The target was CpmJ, a protein from Enterobacteriaceae, or possibly one domain of it. Its site combined a hydrophobic patch, lying partly on strands, with loops rich in small and polar residues.

Target sequence: MLTAALLSFPALSLASTRIHINQGLNSIDLNGDGVPDAVFFAIYDNNTSHPSETLSIFIRQKNTWFIVPVPDDDGFTWTDLKLSASALRVGGIELHRYKGQVYLVRAVKYAGSDGSGDFTDKLRVKFSRFRLEESNSDPGTSVFFWAPAGVYLTARAVDDVDEAFKTINMEEFR

Starting minibinder, 65 residues: SAMEEAIDKANKQLSAVFRESKKEGLTKAEFRERAEAVLARARAEDGVPENETPHILQVGLLMWD

Predicted structure:
Amino acid sequence: MLTAALLSFPALSLASTRIHINQGLNSIDLNGDGVPDAVFFAIYDNNTSHPSETLSIFIRQKNTWFIVPVPDDDGFTWTDLKLSASALRVGGIELHRYKGQVYLVRAVKYAGSDGSGDFTDKLRVKFSRFRLEESNSDPGTSVFFWAPAGVYLTARAVDDVDEAFKTINMEEFR
Amino acid sequence: SAMEEAIDKANKQLSAVFRESKKEGLTKAEFRERAEAVLARARAEDGVPENETPHILQVGLLMWD
């Protein structure tokens, strides 16, 4: 019995660790160079039903701070999204540590390629994972950027993306 | 409340436009145009506050990929 229990060591022990982010400034080594970088958690209150949680991410290198843009010309600040009438999170972001590396993970409720789901329904969640990278040779490209590091779609439908994050599996990203 | 009901209706209407646009093979930009038209009507006819419609649109755009 005990030997069989040891043989059943679940892959779940290899799961990522969510990095807890406090309101305001968080000092975290994001790129593995031993120098603390910054993640700034702030609320964007635009007088809607549900203000957005935001993360702004800055790399420190050689006494200079560099902001890391959001991919696809989406500005410089990651935001979550809630349905205005319900507080349900339809989009969310988390930082995770996995195999010694920091990843940013974005979760979005997925309405399907044919658009079969209603935004208010339980839907599967698409996770998109990003790795922080540095480029020093491509003119016009940001020196620090979020490189795509795989996607996957959950098997289970949920109302709130936070439920999907509870079962995130970093080995599923492709 | 009546406001919450108007916002919920707008979310459902946007979801319908999303589904229709995907079935028609529209681009994200074409979906955005239809979405903005639906939200303009939601403001005019259903009383959805002006400060809510950018948020509702952002949800649809994010889910489009």

Binder helix 1 lay along the target loop from Asp114 to Thr120. Helix 3 covered target Leu81, Val90 and Phe119 and reached a polar loop at Asn47 to Ser49. All changes were made in the binder, and each variant was compared with the best design so far, called the template. Every structure and outcome here was computed, and none was measured in a laboratory.

## Variant 1: position 63

Met63Ile was predicted to weaken binding. The helix 3 methionine had rested against target Lys109 and Phe119. With the shorter, branched isoleucine, no reliable binding arrangement emerged, leaving the cause unclear.

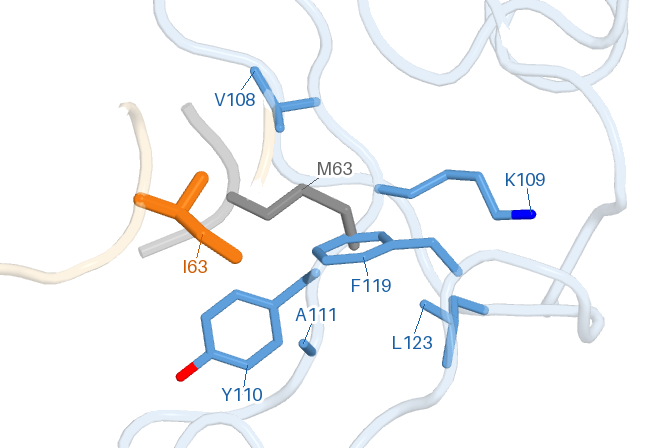
Met63Ile near target Lys109 and Phe119, with the old side chain gray, the new one orange and target residues blue. The close-ups each come from a single predicted structure, whose polar contacts are dashed; a bond that most other predictions lack is treated as absent in the text.

## Variant 2: positions 12 and 62

The predicted effect of Lys12Gln/Leu62Phe was negative. Lys12 had hydrogen-bonded to target Thr120, and Leu62 had touched target Leu81 and Val108. Lost charge or added bulk could have been responsible, but the modelled complex was too uncertain to tell.

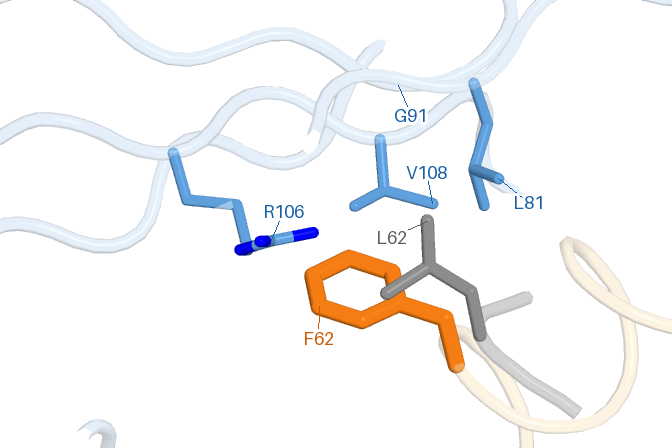
Leu62Phe, overlaid on the template's pose, near target Leu81 and Val108.

## Variant 3: positions 55 and 56

His55Asn/Ile56Thr was predicted to diminish binding. On helix 3, His55 had hydrogen-bonded to the backbone of target Lys82, while Ile56 grazed target Ser84. The variant could not be placed reliably, and neither change could be blamed alone.

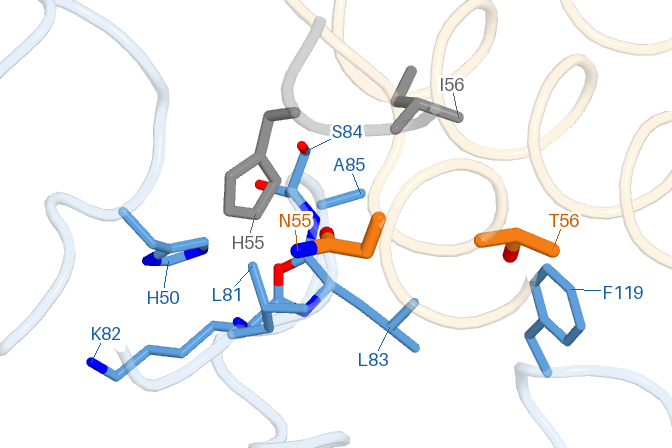
His55Asn/Ile56Thr, overlaid on the template's pose, near target Lys82 and Ser84.

## Variant 4: positions 14 and 58

Leu14Val/Gln58Glu left predicted binding about the same and was not kept. Val14 still met target Phe119 and Glu58 still met target Leu81, suggesting that these contacts tolerated side chains of related shape.

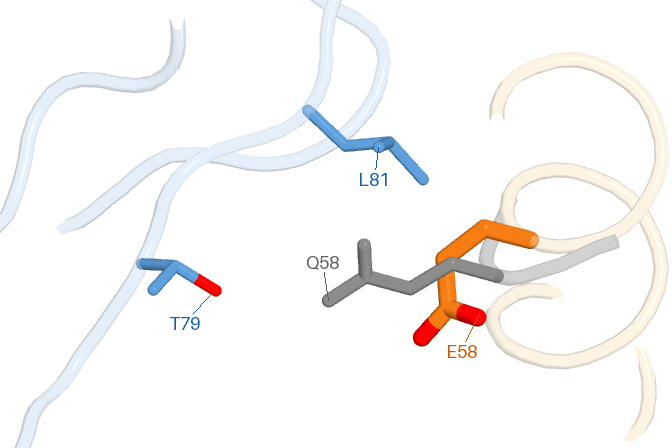
Gln58Glu beside target Thr79 and Leu81.

## Variant 5: position 52

Glu52Ile was predicted to weaken binding. The glutamate had lain against target Thr48 and Ser49, hydrogen-bonding to Ser49 and Ser84. An isoleucine side chain cannot form such bonds, which may explain why no dependable pose was found.

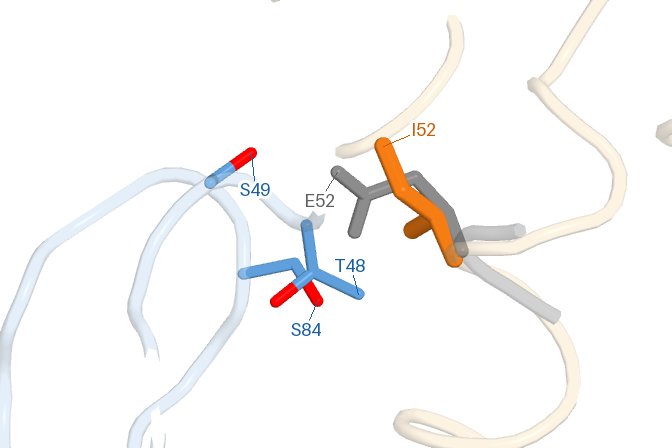
Glu52Ile, overlaid on the template's pose, near target Thr48, Ser49 and Ser84.

## Variant 6: positions 19 and 59

Arg19Leu/Val59Met had a negative predicted effect. Arg19 had formed a salt bridge with target Asp118, and Val59 had nestled among target Leu81, Val90 and Phe119. The new placement was uncertain, but removing the charge or crowding that patch may have hurt.

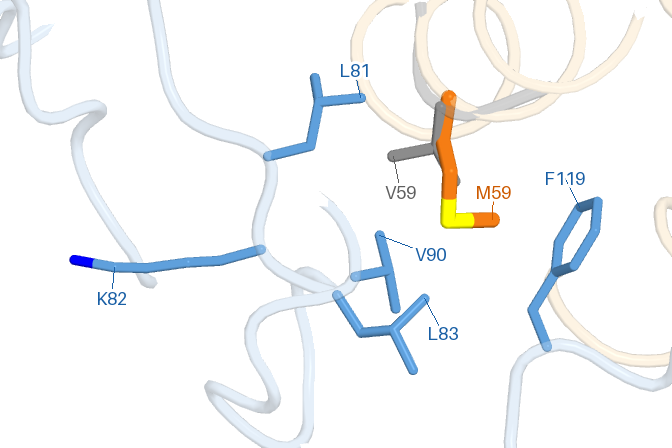
Val59Met among target Leu81, Val90 and Phe119.

## Variant 7: positions 15 and 19

Ser15Thr/Arg19Phe was predicted to diminish binding. Ser15 had hydrogen-bonded to the backbone of target Phe119. Threonine added a methyl group there, while phenylalanine could not form arginine's salt bridge. Either might have mattered, and no trustworthy pose separated them.

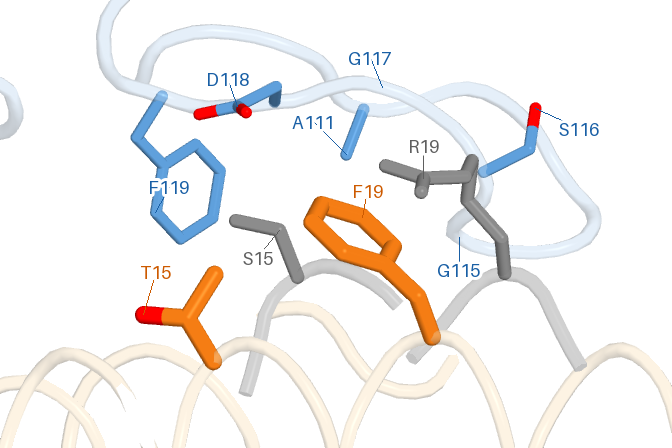
Ser15Thr/Arg19Phe along the target loop from Gly115 to Phe119.

## Variant 8: position 55

For His55Ile, the predicted effect was negative. The complex was poorly defined, plausibly because a nonpolar side chain could not replace histidine's hydrogen bond to the backbone of target Lys82.

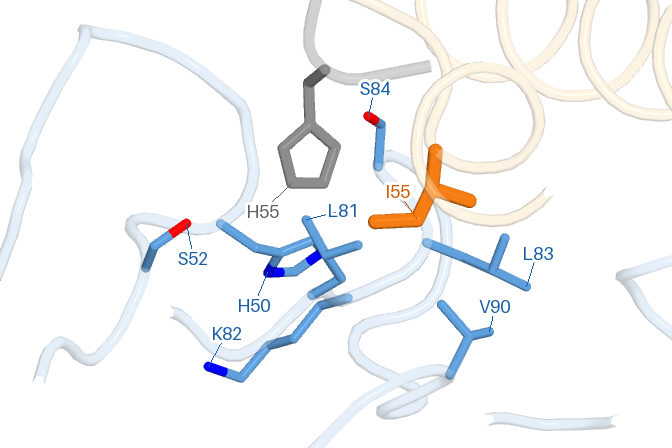
His55Ile, overlaid on the template's pose, near target His50, Lys82 and Ser84.

## Variant 9: positions 18 and 65

Phe18Met/Asp65Glu was roughly neutral for predicted binding, so the template stayed. Phe18 had contacted target Ala111, Gly115 and Phe119, while the terminal Asp65 brushed target Tyr110 and Lys126. The variant's pose was unreliable, so whether methionine could fill the ring's role remained doubtful.

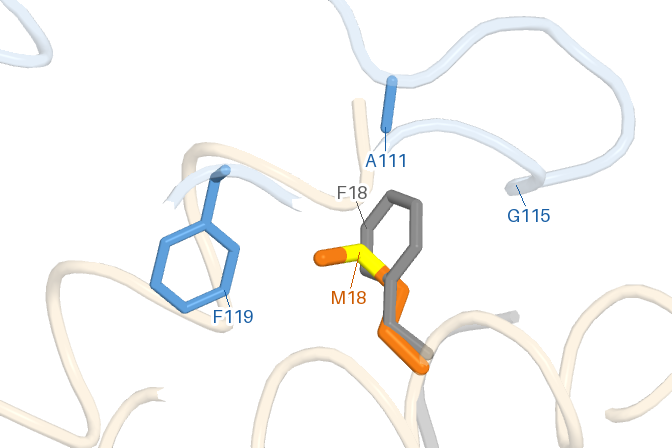
Phe18Met near target Ala111, Gly115 and Phe119.

## Variant 10: position 4

Glu4Lys made little difference to predicted binding and was dropped. Glu4 had only skimmed target Ala85, and lysine found no lasting partner. Elsewhere, binder Lys12 gained a salt bridge to target Asp118, perhaps offsetting lost hydrogen bonds to the target backbone at Asn47 and Ser49.

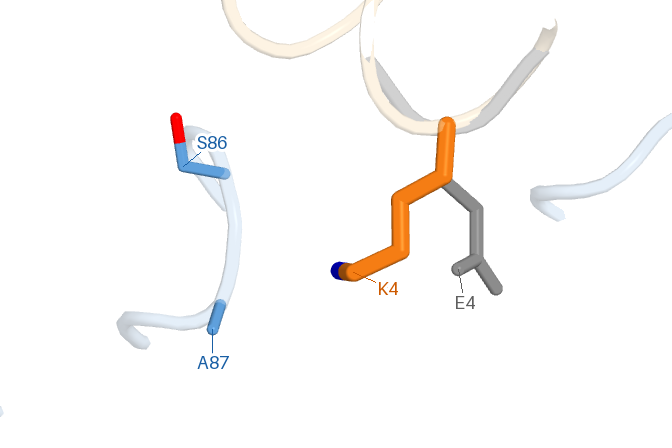
Glu4Lys near target Ser86 and Ala87, with the old binder overlaid on the new pose.

## Variant 11: position 11

Asn11Asp was predicted to weaken binding. On helix 1, Asn11 had lightly touched target Leu83, Ser84, Ala85 and Phe119. A charge on so short a side chain may have suited this partly hydrophobic spot poorly, though no reliable pose confirmed it.

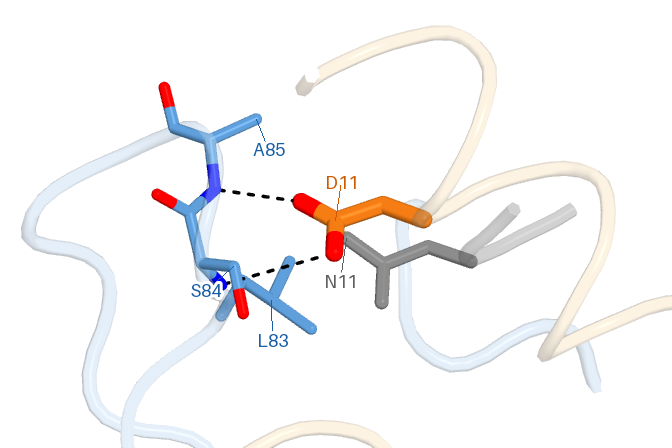
Asn11Asp beside target Leu83, Ser84 and Ala85.

## Variant 12: positions 44 and 55

Ala44Glu/His55Asn was predicted to strengthen binding and became the template. Asn55 kept the hydrogen bond to the backbone of target Lys82 and added one to Ser84, while binder Asn11 settled against target Leu83. Position 44, on helix 2, had no stable target contact before or after.

An amide can both donate and accept hydrogen bonds, making Asn55 a plausible contributor. However, it had fared worse alongside Ile56Thr and was never tested alone.

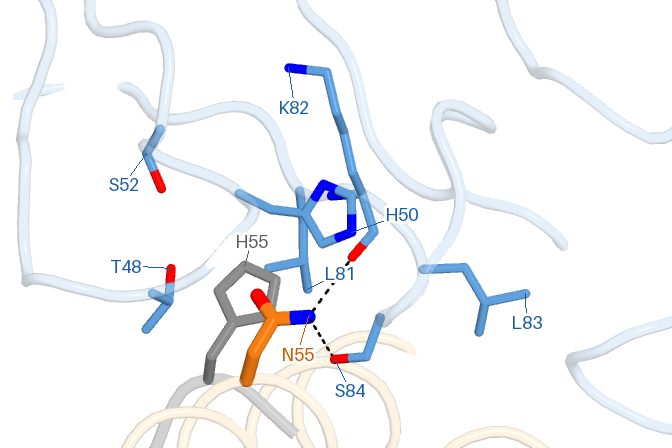
His55Asn near target Thr48, Lys82 and Ser84.

## Variant 13: position 63

On the new template, Met63Ile was predicted to boost binding and was kept. Isoleucine held on to target Phe119 but lost Lys109. Binder Arg19 gained contact with target Gly117 and Asp118, including the salt bridge seen at the start, while binder Lys12 lost its hydrogen bond to target Thr120. The contrast with variant 1 showed that a change's effect can depend on the surrounding sequence.

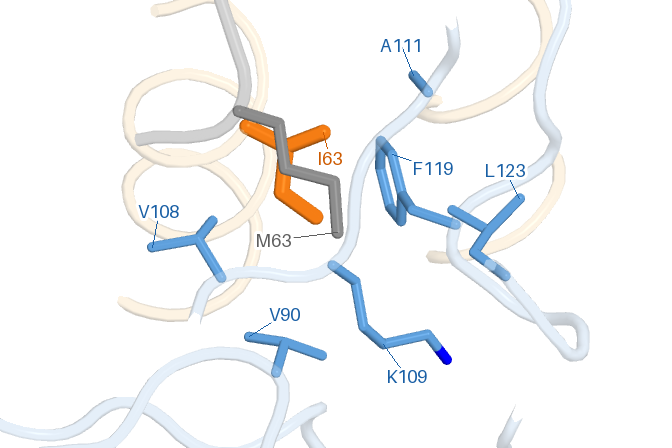
Met63Ile near target Val90, Lys109 and Phe119.

## Variant 14: position 19

The predicted effect of Arg19His was negative. Histidine hydrogen-bonded to the backbone of target Asp114 but gave up the salt bridge to Asp118, and binder Ser15 lost its bond to target Phe119. Although binder Lys12 took over pairing with Asp118, this loop seemed to prefer a long, positive side chain at position 19.

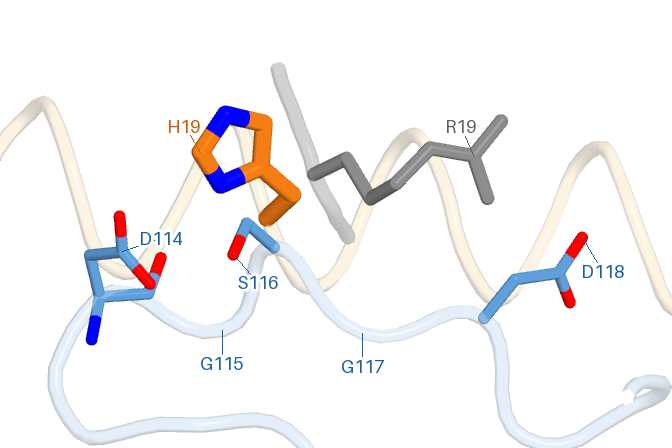
Arg19His along the target loop from Asp114 to Asp118.

## Variant 15: positions 55 and 62

Asn55Gln/Leu62Val was predicted to strengthen binding, and both changes were carried forward. Gln55 kept the bond to target Lys82 and traded the one to Ser84 for bonds to target Thr48 and the His50 backbone. The smaller Val62 retained target Leu81 and Val108 but lost Val90. Glutamine's longer reach may have helped, though the changes were not separated.

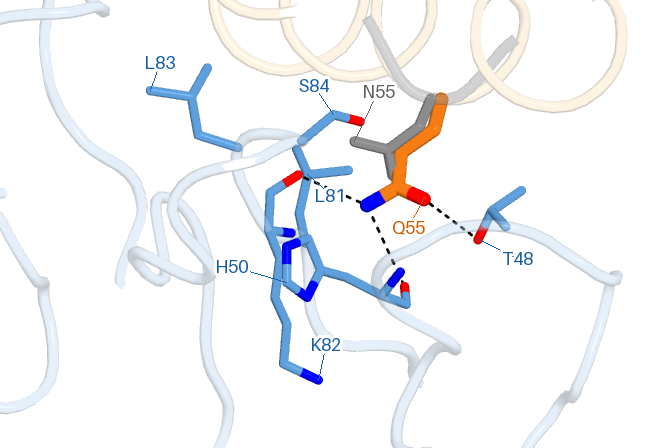
Asn55Gln among target Thr48, His50 and Lys82.

## Variant 16: position 51

Asn51Tyr left predicted binding essentially unchanged and was not adopted. A hydrogen bond to the backbone of target Asn47 gave way to packing against Thr48. Binder Glu52 gained a bond to target His50 while binder Gln55 lost its bond to target Thr48, apparently an even exchange.

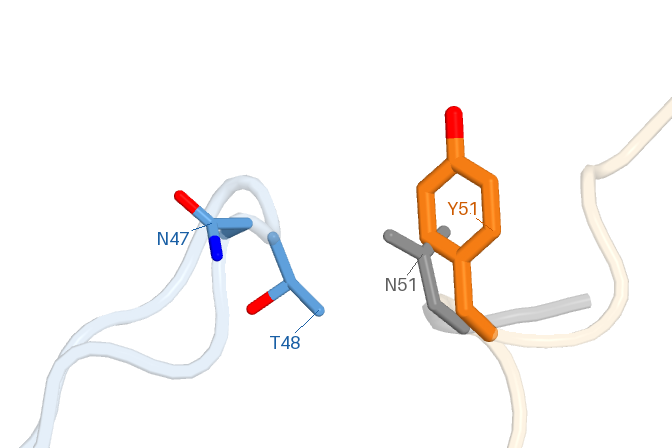
Asn51Tyr beside target Asn47 and Thr48.

## Variant 17: positions 12 and 63

Lys12Gly/Ile63Phe was predicted to diminish binding. Phe63 reached target Leu81, Val90, Val108 and Lys109 as well as Phe119, but Gly12 scarcely met target Thr120, and binder Asn11, Ser15 and Phe18 each lost an interaction. Glycine may have destabilized helix 1, or the large ring may have displaced it.

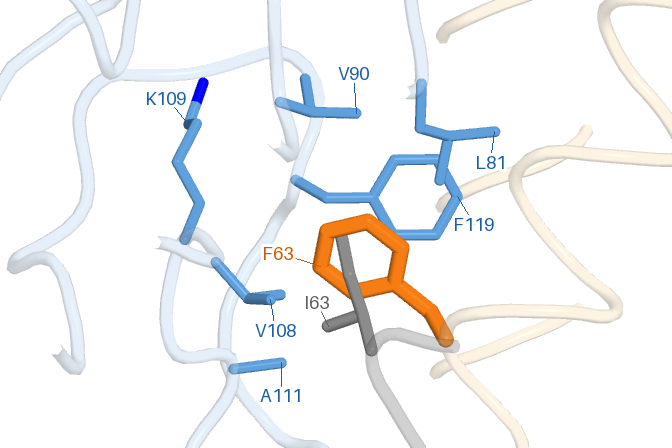
Ile63Phe among target Leu81, Val90, Val108 and Phe119.

## Variant 18: positions 11 and 63

Asn11Trp/Ile63Met was predicted to weaken binding greatly. Asn11 had touched target Leu83 and hydrogen-bonded to the Ser84 backbone, while Ile63 had met target Phe119. No credible pose remained. Tryptophan may have been too bulky, but the return to methionine also undid an earlier gain.

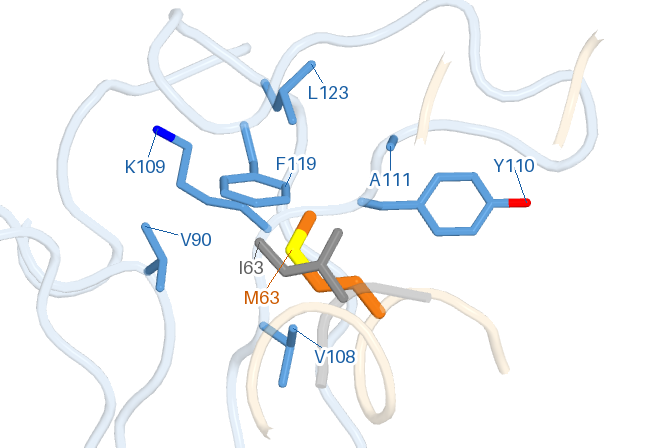
Ile63Met near target Val90, Lys109 and Phe119.

## Variant 19: position 11

Asn11Glu had a positive predicted effect and was retained. Glutamate lay against target Leu83 and Ser84 and hydrogen-bonded to the backbone of both Ser84 and Ala85. One carbon longer than aspartate, it probably reached these backbone amides more easily. Elsewhere, binder Ile63 gained target Val90, while binder Gln55 lost its bond to target Lys82 and binder Val62 lost target Val108.

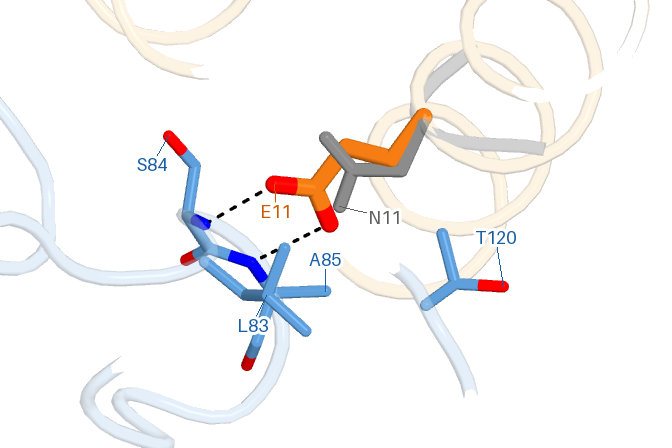
Asn11Glu beside target Leu83, Ser84 and Ala85.

## The final design and what the target wants

The best design carried Asn11Glu/Ala44Glu/His55Gln/Leu62Val/Met63Ile. It was predicted to bind far better than the starting design, with a confidently modelled interface.

Final sequence: SAMEEAIDKAEKQLSAVFRESKKEGLTKAEFRERAEAVLARAREEDGVPENETPQILQVGLVIWD

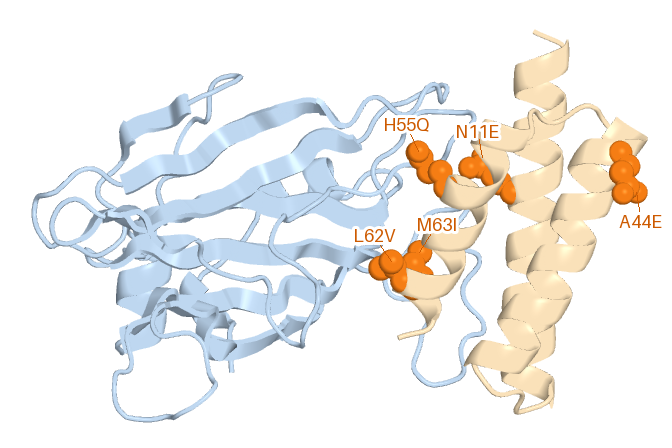
The final complex, with the target pale blue, the binder pale orange and side chains that differ from the start as orange spheres.

The predictions favored compact hydrophobic side chains on helix 3, with binder Val59, Val62 and Ile63 together covering target Leu81, Val90 and Phe119. From helix 1, Leu14 and Phe18 also enclosed that phenylalanine.

Around this core, they favored polar side chains of the proper reach: Glu11 for the target backbone at Ser84 and Ala85, Arg19 for target Asp118, Glu52 for target Ser49, and an amide at 55, finally glutamine, for target Thr48 and His50. The small binder Ser15 bonded to the backbone of target Phe119. Binder positions 4, 14, 51 and 58 tolerated the changes tried.

The predictions argued against isoleucine at 52 or 55, aspartate at 11 and replacing Arg19. Extra bulk at 11, 59, 62 or 63 and glycine at 12 also looked unfavorable, though that evidence came largely from paired changes.